The target is an HPt domain-containing protein from Chromobacterium.

Target sequence: MDASETEKRMQALRVQYQIRLLRQLGEMRDLAAQLDGGEADHAIYRALHGHLHKLAGSGGTFGFPELSRRSLRLESLLDDWLSEGLPRMDASMRRQFLSDLYELASLRE

Starting minibinder sequence: SRIFRLLRRFVRELARENPSINEYIALGALDYFEEVYGDEGPITEEDVDEILEVLADAQGVDAEDVKRKFRRFRNR

Predicted starting complex, target first:
Amino acid sequence: MDASETEKRMQALRVQYQIRLLRQLGEMRDLAAQLDGGEADHAIYRALHGHLHKLAGSGGTFGFPELSRRSLRLESLLDDWLSEGLPRMDASMRRQFLSDLYELASLRE
Amino acid sequence: SRIFRLLRRFVRELARENPSINEYIALGALDYFEEVYGDEGPITEEDVDEILEVLADAQGVDAEDVKRKFRRFRNR
């Protein structure tokens, strides 16, 4: 009796997740666009870290493993940089991170 | 919120008891659910059961077992 209703509920949750996912990815793009190399960037990277943490967990939960893997990789990079201080992030590393972040934000799978 | 603090403590304990559970993934999912339910007002018992079912399904463990364990954990 309950299996069909459970499956319908899970499908509805996945649809709602995708809607919120698109919004969250847009917020991450907006945050990344504010990065300018100054000290205010630290707060932006902390906000991005929070988003990536949620994406890694929710992606793995709702069946988006590529999103989860990419989010985890970027979150781990931010963990390293935030613990060591952002002045140690050189321009090349920042460009690569942003390229990967924008690619993640474009992911539809 | 108080229920999500309880859920996080439960997930940590569950992962210690069952190594197949990915604690990191489960805690990240709870952060997502806390954001979702924080927008919608007070969380119900049915909502908690739904969260536990989703977590259990994603981790490949039995949802009824997880819900039963949470009820015991909550009553401690």
């Amino acid at each position: 009796m309950d299996a069909s209703e459970t499956e319908k509920r899970m499908q509805a949750l996945r649809v709602q997740y995708q809607i919120r996912l698109l919004r969250q990815l847009g917020e991450m793009r907006d945050l990344a666009a504010q990065l300018d190399g100054g000290e205010a960037d630290h707060a932006i990277y902390r906000a991005l870290h929070g988003h990536l943490h949620k994406l890694a967990g929710s992606g793995g939960t709702f069946g988006f493993p590529e999103l989860s893997r990419r989010s985890l990789r970027l979150e781990s990079l931010l963990d390293d940089w935030l613990s060591e201080g952002l002045p140690r992030m050189d321009a090349s590393m920042r460009r690569q991170f942003l390229s990967d972040l924008y690619e993640l934000a474009s992911l539809r799978e | 919120s108080r229920i999500f603090r309880l859920l996080r403590r439960f997930v940590r304990e569950l992962a210690r008891e069952n190594p197949s559970i990915n604690e990191y993934i489960a805690l990240g999912a709870l952060d997502y659910f806390e954001e979702v339910y924080g927008d919608e007002g007070p969380i119900t018992e049915e909502d908690v059961d739904e969260i536990l079912e989703v977590l259990a399904d994603a981790q490949g463990v039995d949802a009824e077992d997880v819900k039963r364990k949470f009820r015991r954990f909550r009553n401690r």

Nothing here is measured: every structure and every effect on binding is a model's prediction.

## Trial 1: Position 54

Replacing V with Y at position 54, in the binder's third helix, lowers predicted affinity. V54 rests against the target's M10 and F62, whereas the variant cannot be placed reliably on the target. A tyrosine ring may be too large for this nonpolar spot. The starting design remains the baseline.

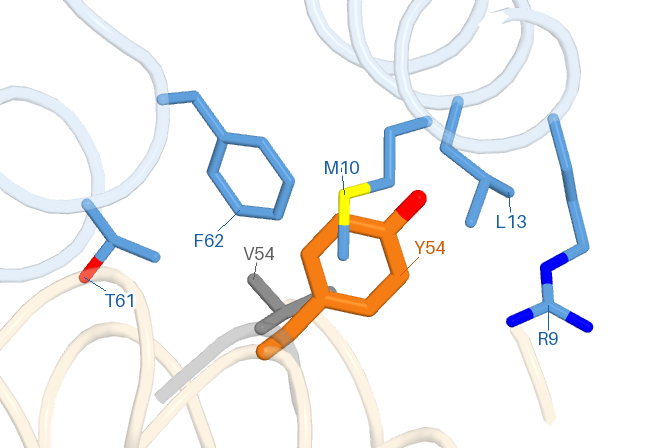
V to Y at position 54, with the old side chain gray, the new one orange, and target residues R9, M10, L13, T61 and F62 blue. Throughout, dashed lines are the polar contacts of just the one model drawn; the text counts only contacts that most of the models share.

## Trial 2: Positions 32 and 57

With Y to F at position 32 and D to Y at position 57, predicted affinity increases. In the second helix, F32 keeps the old ring's contacts with target Y17, R20 and F62 but leaves S58. In the third, Y57 lies against target T6 and M10, where D57 had no consistent partner. The added packing plausibly helps, although this trial cannot separate the replacements. Both enter the baseline.

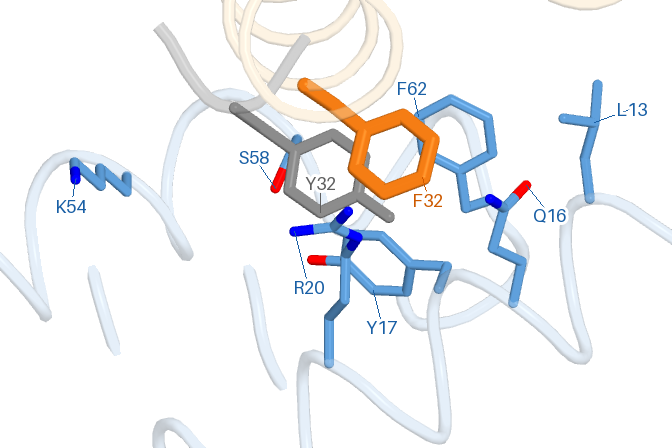
Y to F at position 32, among target residues including Y17, R20, S58 and F62.

## Trial 3: Position 32

With F to V at position 32, predicted binding is greatly reduced. The baseline's ring spans target Y17, R20 and F62, while valine yields no dependable model of the complex. Its short, branched side chain probably cannot cover that surface. F32 stays.

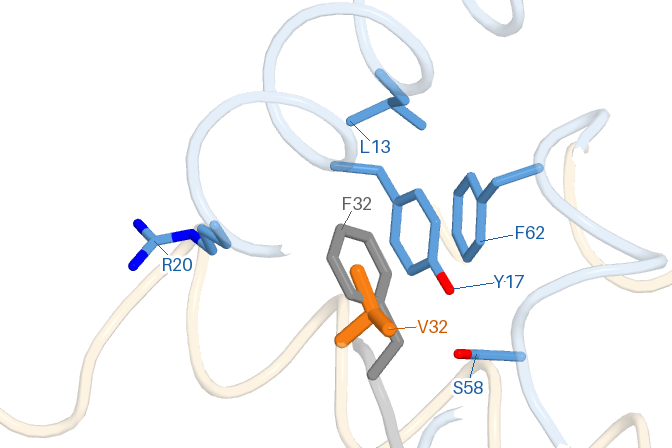
F to V at position 32, beside target L13, Y17, R20, S58 and F62.

## Trial 4: Positions 25 and 53

Combining I to A at position 25 with E to S at position 53 gives much higher predicted affinity. A25, in the second helix, only grazes target G57 and T61, as isoleucine did, and S53, in the third, retains the contact with target M1. Elsewhere, binder Y37 gains a hydrogen bond to target R9, and binder Y57 reaches target E7. Smaller side chains may let their neighbours settle closer, but neither replacement can be credited alone. Both are carried forward.

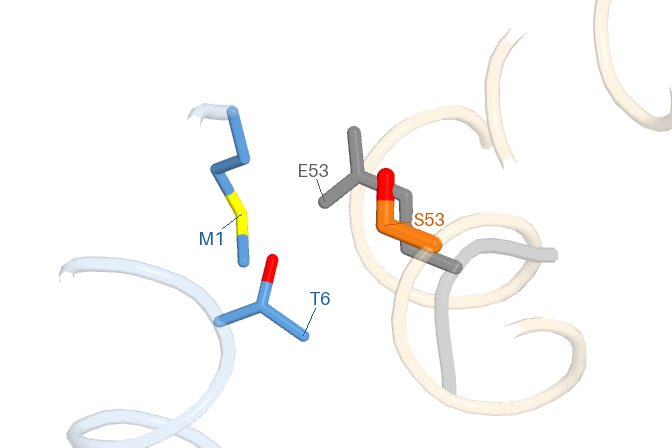
E to S at position 53, near target M1 and T6.

## Trial 5: Position 28

After G to N at position 28, predicted affinity decreases sharply. This second-helix glycine lightly brushes target G57 and S58, and the variant's placement is uncertain. The helices probably approach too closely here to admit an asparagine side chain. The baseline keeps G28.

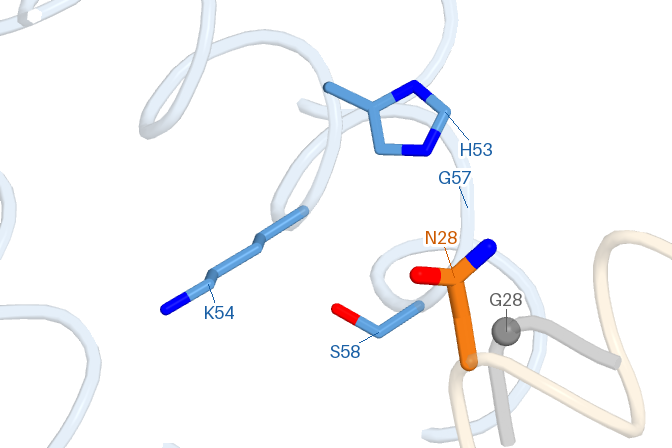
G to N at position 28, with target H53, K54, G57 and S58.

## Trial 6: Positions 37 and 53

For Y to R at position 37 together with S to L at position 53, predicted affinity is much lower. The hydrogen bond from Y37 to target R9 disappears, and R37 merely skims target L13 and Q16. L53 touches target T6 as well as M1, but binder D39 loses its salt bridge to target R20, and new hydrogen bonds elsewhere do not compensate. Positive charge near the target's arginines, bulk at position 53, or both could be responsible. Neither replacement is kept.

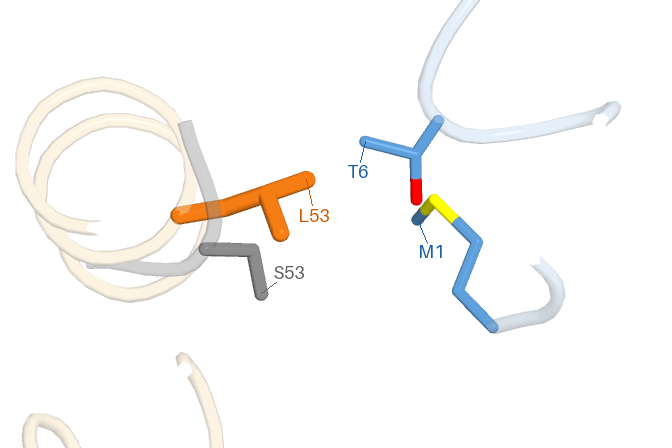
S to L at position 53, beside target M1 and T6.

## Trial 7: Position 43

I to V at position 43 leaves predicted binding essentially unchanged. Neither side chain engages the target consistently from this binder loop, which may be why trimming one carbon matters little, even though binder Y57 slips away from target E7. The baseline retains I43.

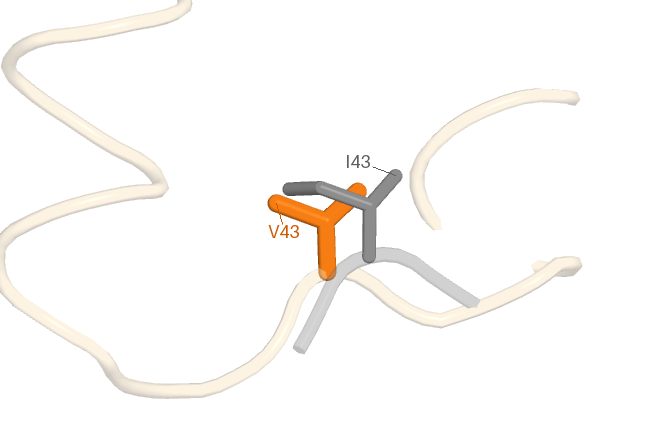
I to V at position 43, with no target residue near enough to draw.

## Trial 8: Positions 36 and 67

Pairing V to W at position 36 with K to A at position 67 reduces predicted binding greatly. In the second helix, W36 presses against target Q16, R20 and F62, where valine only brushed the first two. In the fourth, A67 gives up a faint contact with target M1. The binder shifts on the target, and its A29 and F32 both lose target F62. The large indole may gain its contacts at its neighbours' expense, though its effect is not isolated. The baseline stands.

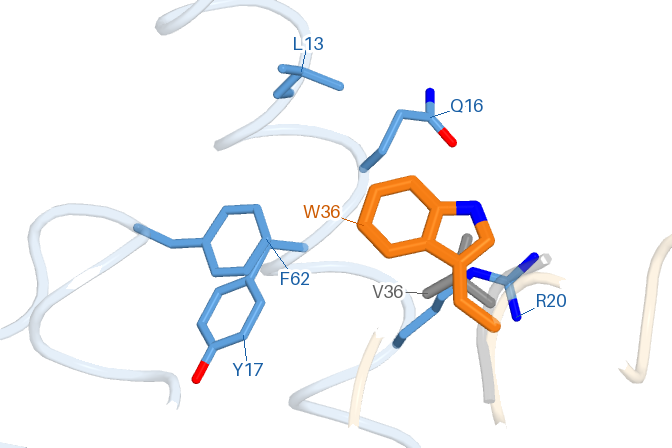
V to W at position 36, with the old binder overlaid on the new pose beside target L13, Q16, Y17, R20 and F62.

## Trial 9: Position 39

D to E at position 39, in the second helix, improves predicted binding. Both acids form a salt bridge with target R20, so glutamate's extra methylene may simply let the charges meet with better geometry. Meanwhile, binder V54 gains contact with target R9, and binder Y57 loses target E7. E39 joins the baseline.

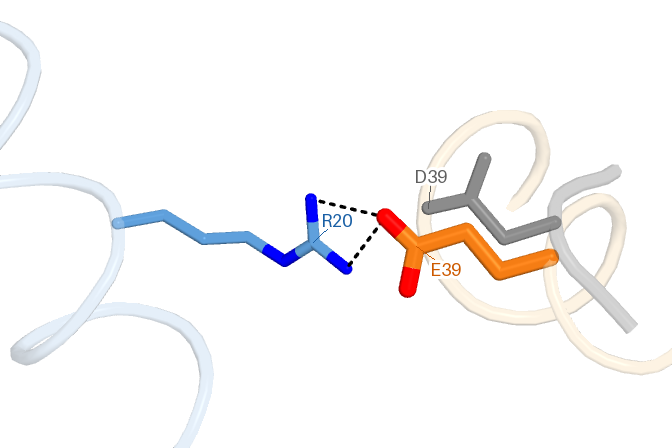
D to E at position 39, with target R20.

## Trial 10: Position 22

With N to D at position 22, predicted affinity is about the same. Neither the amide nor the acid has a stable target partner in this binder loop, so the added charge appears to matter little. N22 remains.

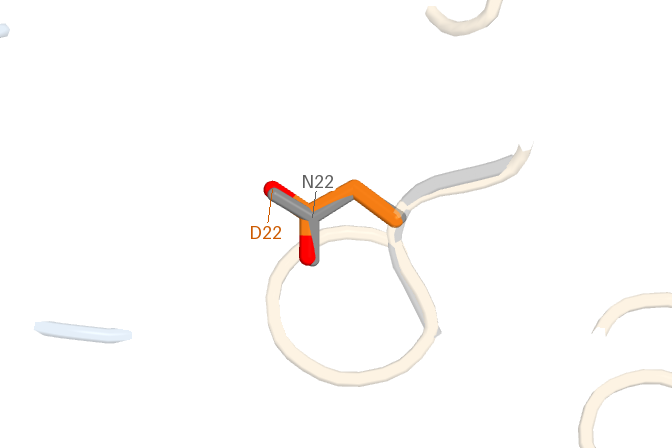
N to D at position 22, too far from the target for any of its residues to appear.

## Trial 11: Position 33

On replacing F with L at position 33, predicted affinity increases. Leucine meets the same target residues, L13 and F62, from the second helix, while binder V36 and V54 lose contact with target R20 and R9, respectively. These contacts do not explain the gain, though a smaller nonpolar side chain might fit more comfortably. L33 becomes part of the baseline.

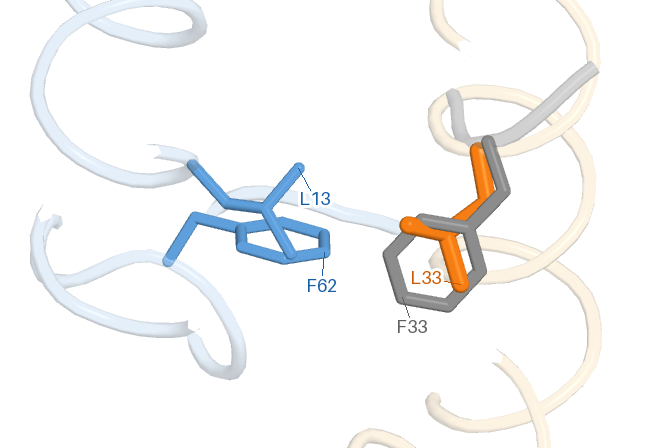
F to L at position 33, next to target L13 and F62.

## Trial 12: Positions 32 and 35

F to H at position 32 and E to G at position 35 together make predicted affinity far lower. H32 forms a hydrogen bond to the backbone of target L13 but no longer lies against R20. G35 cannot make the salt bridges that E35 formed with target R20 and K54, and binder E39 also loses its bridge to R20. Releasing this arginine is a likely cause, and glycine may also destabilize the second helix. Both replacements are dropped.

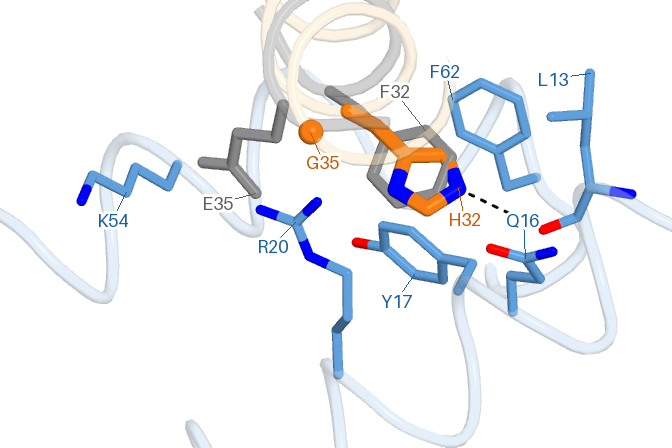
F to H at position 32 and E to G at position 35, with target L13, Q16, Y17, R20, K54 and F62.

## Trial 13: Position 53

S to Y at position 53 causes a large decrease in predicted affinity. Tyrosine contacts target T6 in place of M1, and binder D49 loses its hydrogen bond to the M1 backbone. Binder F32 and V54 also part from target L13. Since the glutamate and leucine variants fared poorly too, albeit alongside other differences, this position seems to suit a small side chain. S53 stays.

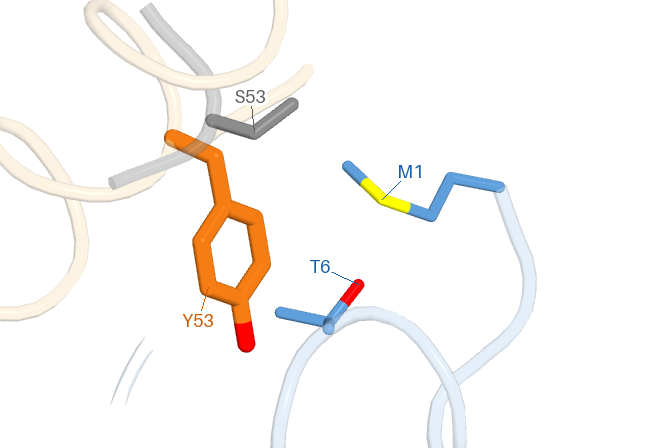
S to Y at position 53, near target M1 and T6.

## Trial 14: Position 57

With Y to N at position 57, predicted binding is reduced. Tyrosine covers target T6, E7 and M10, whereas asparagine reaches only T6, and the hydrogen bond from binder D49 to target M1 is lost. This single replacement supports the inference from trial 2 that the broad ring supplies packing a short polar side chain cannot. The baseline keeps Y57.

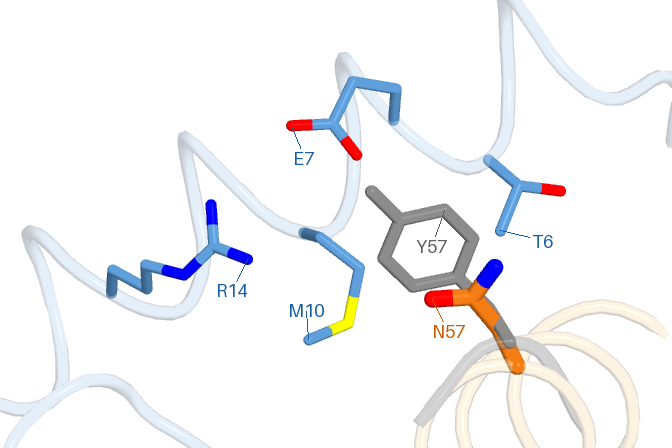
Y to N at position 57, with target T6, E7, M10 and R14.

## Trial 15: Positions 29 and 57

When A to V at position 29 accompanies Y to N at position 57, predicted affinity is lower. V29, in the second helix, keeps alanine's contacts with target T61 and F62, although binder L33 loses F62. N57 again touches only target T6. Because N57 alone already lowers predicted affinity, valine's own effect is unclear. Neither replacement is retained.

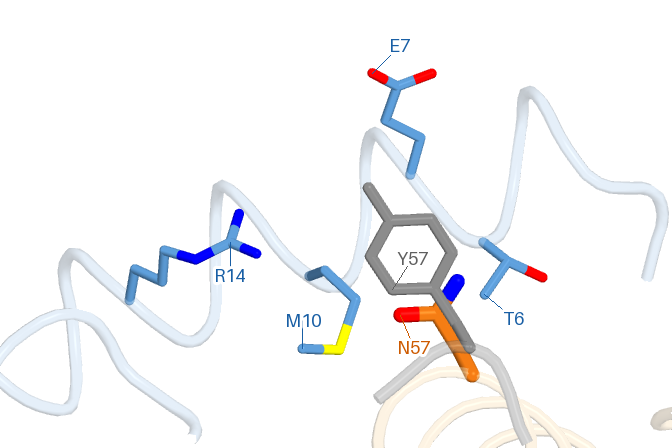
Y to N at position 57 in the paired variant, beside target T6, E7, M10 and R14.

## Trial 16: Position 32

F to Q at position 32 sharply reduces predicted binding. Glutamine keeps target Y17 and F62 and adds S58, but gives up the ring's contacts with L13, Q16 and R20. Binder Y24 gains target H53, while binder D49 and S53 both lose target M1. A flexible polar side chain probably cannot replace a flat nonpolar ring on this surface. F32 remains in the baseline.

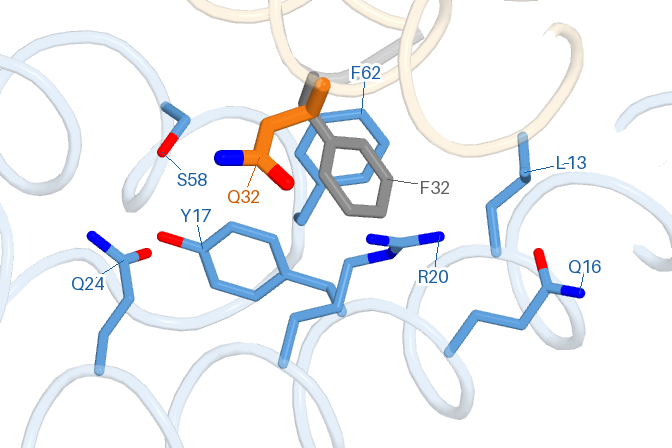
F to Q at position 32, among target residues including L13, Q16, Y17, R20, S58 and F62.

## What the predictions favor

The highest-ranked variant is the baseline from trial 11, carrying A25, F32, L33, E39, S53 and Y57. Its predicted affinity is much higher than the starting design's, and its interface is modelled with confidence.

Final sequence: SRIFRLLRRFVRELARENPSINEYAALGALDFLEEVYGEEGPITEEDVDEILSVLAYAQGVDAEDVKRKFRRFRNR

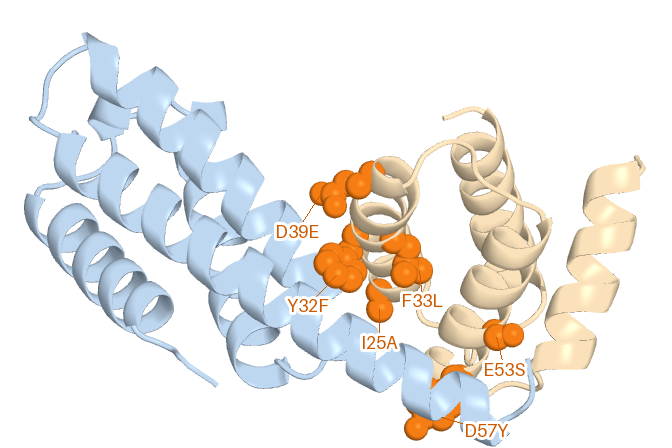
The final complex, with the target pale blue, the binder pale orange, and side chains that differ from the start as orange spheres.

The predictions favor a closely fitted nonpolar centre on the binder's second and third helices. Position 32 is best served by phenylalanine, which spans target L13, Q16, Y17, R20 and F62. Around it, binder A29, L33, V36 and V54 supply small or medium nonpolar side chains. Tyrosines extend the interface, with Y24 over target A56 and G57, and Y57 across target T6, E7 and M10.

Polar contacts border this centre. Glutamates at binder positions 35 and 39 pair with target R20, and E35 also with K54. Binder Y37 and E50 engage target R9, while binder D49 holds the backbone of target M1.

The predictions also favor keeping binder G28 and S53 small, and perhaps A25. They disfavor tyrosine at 53 or 54, short or polar substitutes for the rings at 32 and 57 and, on evidence from paired replacements only, glycine at 35, tryptophan at 36 and arginine at 37.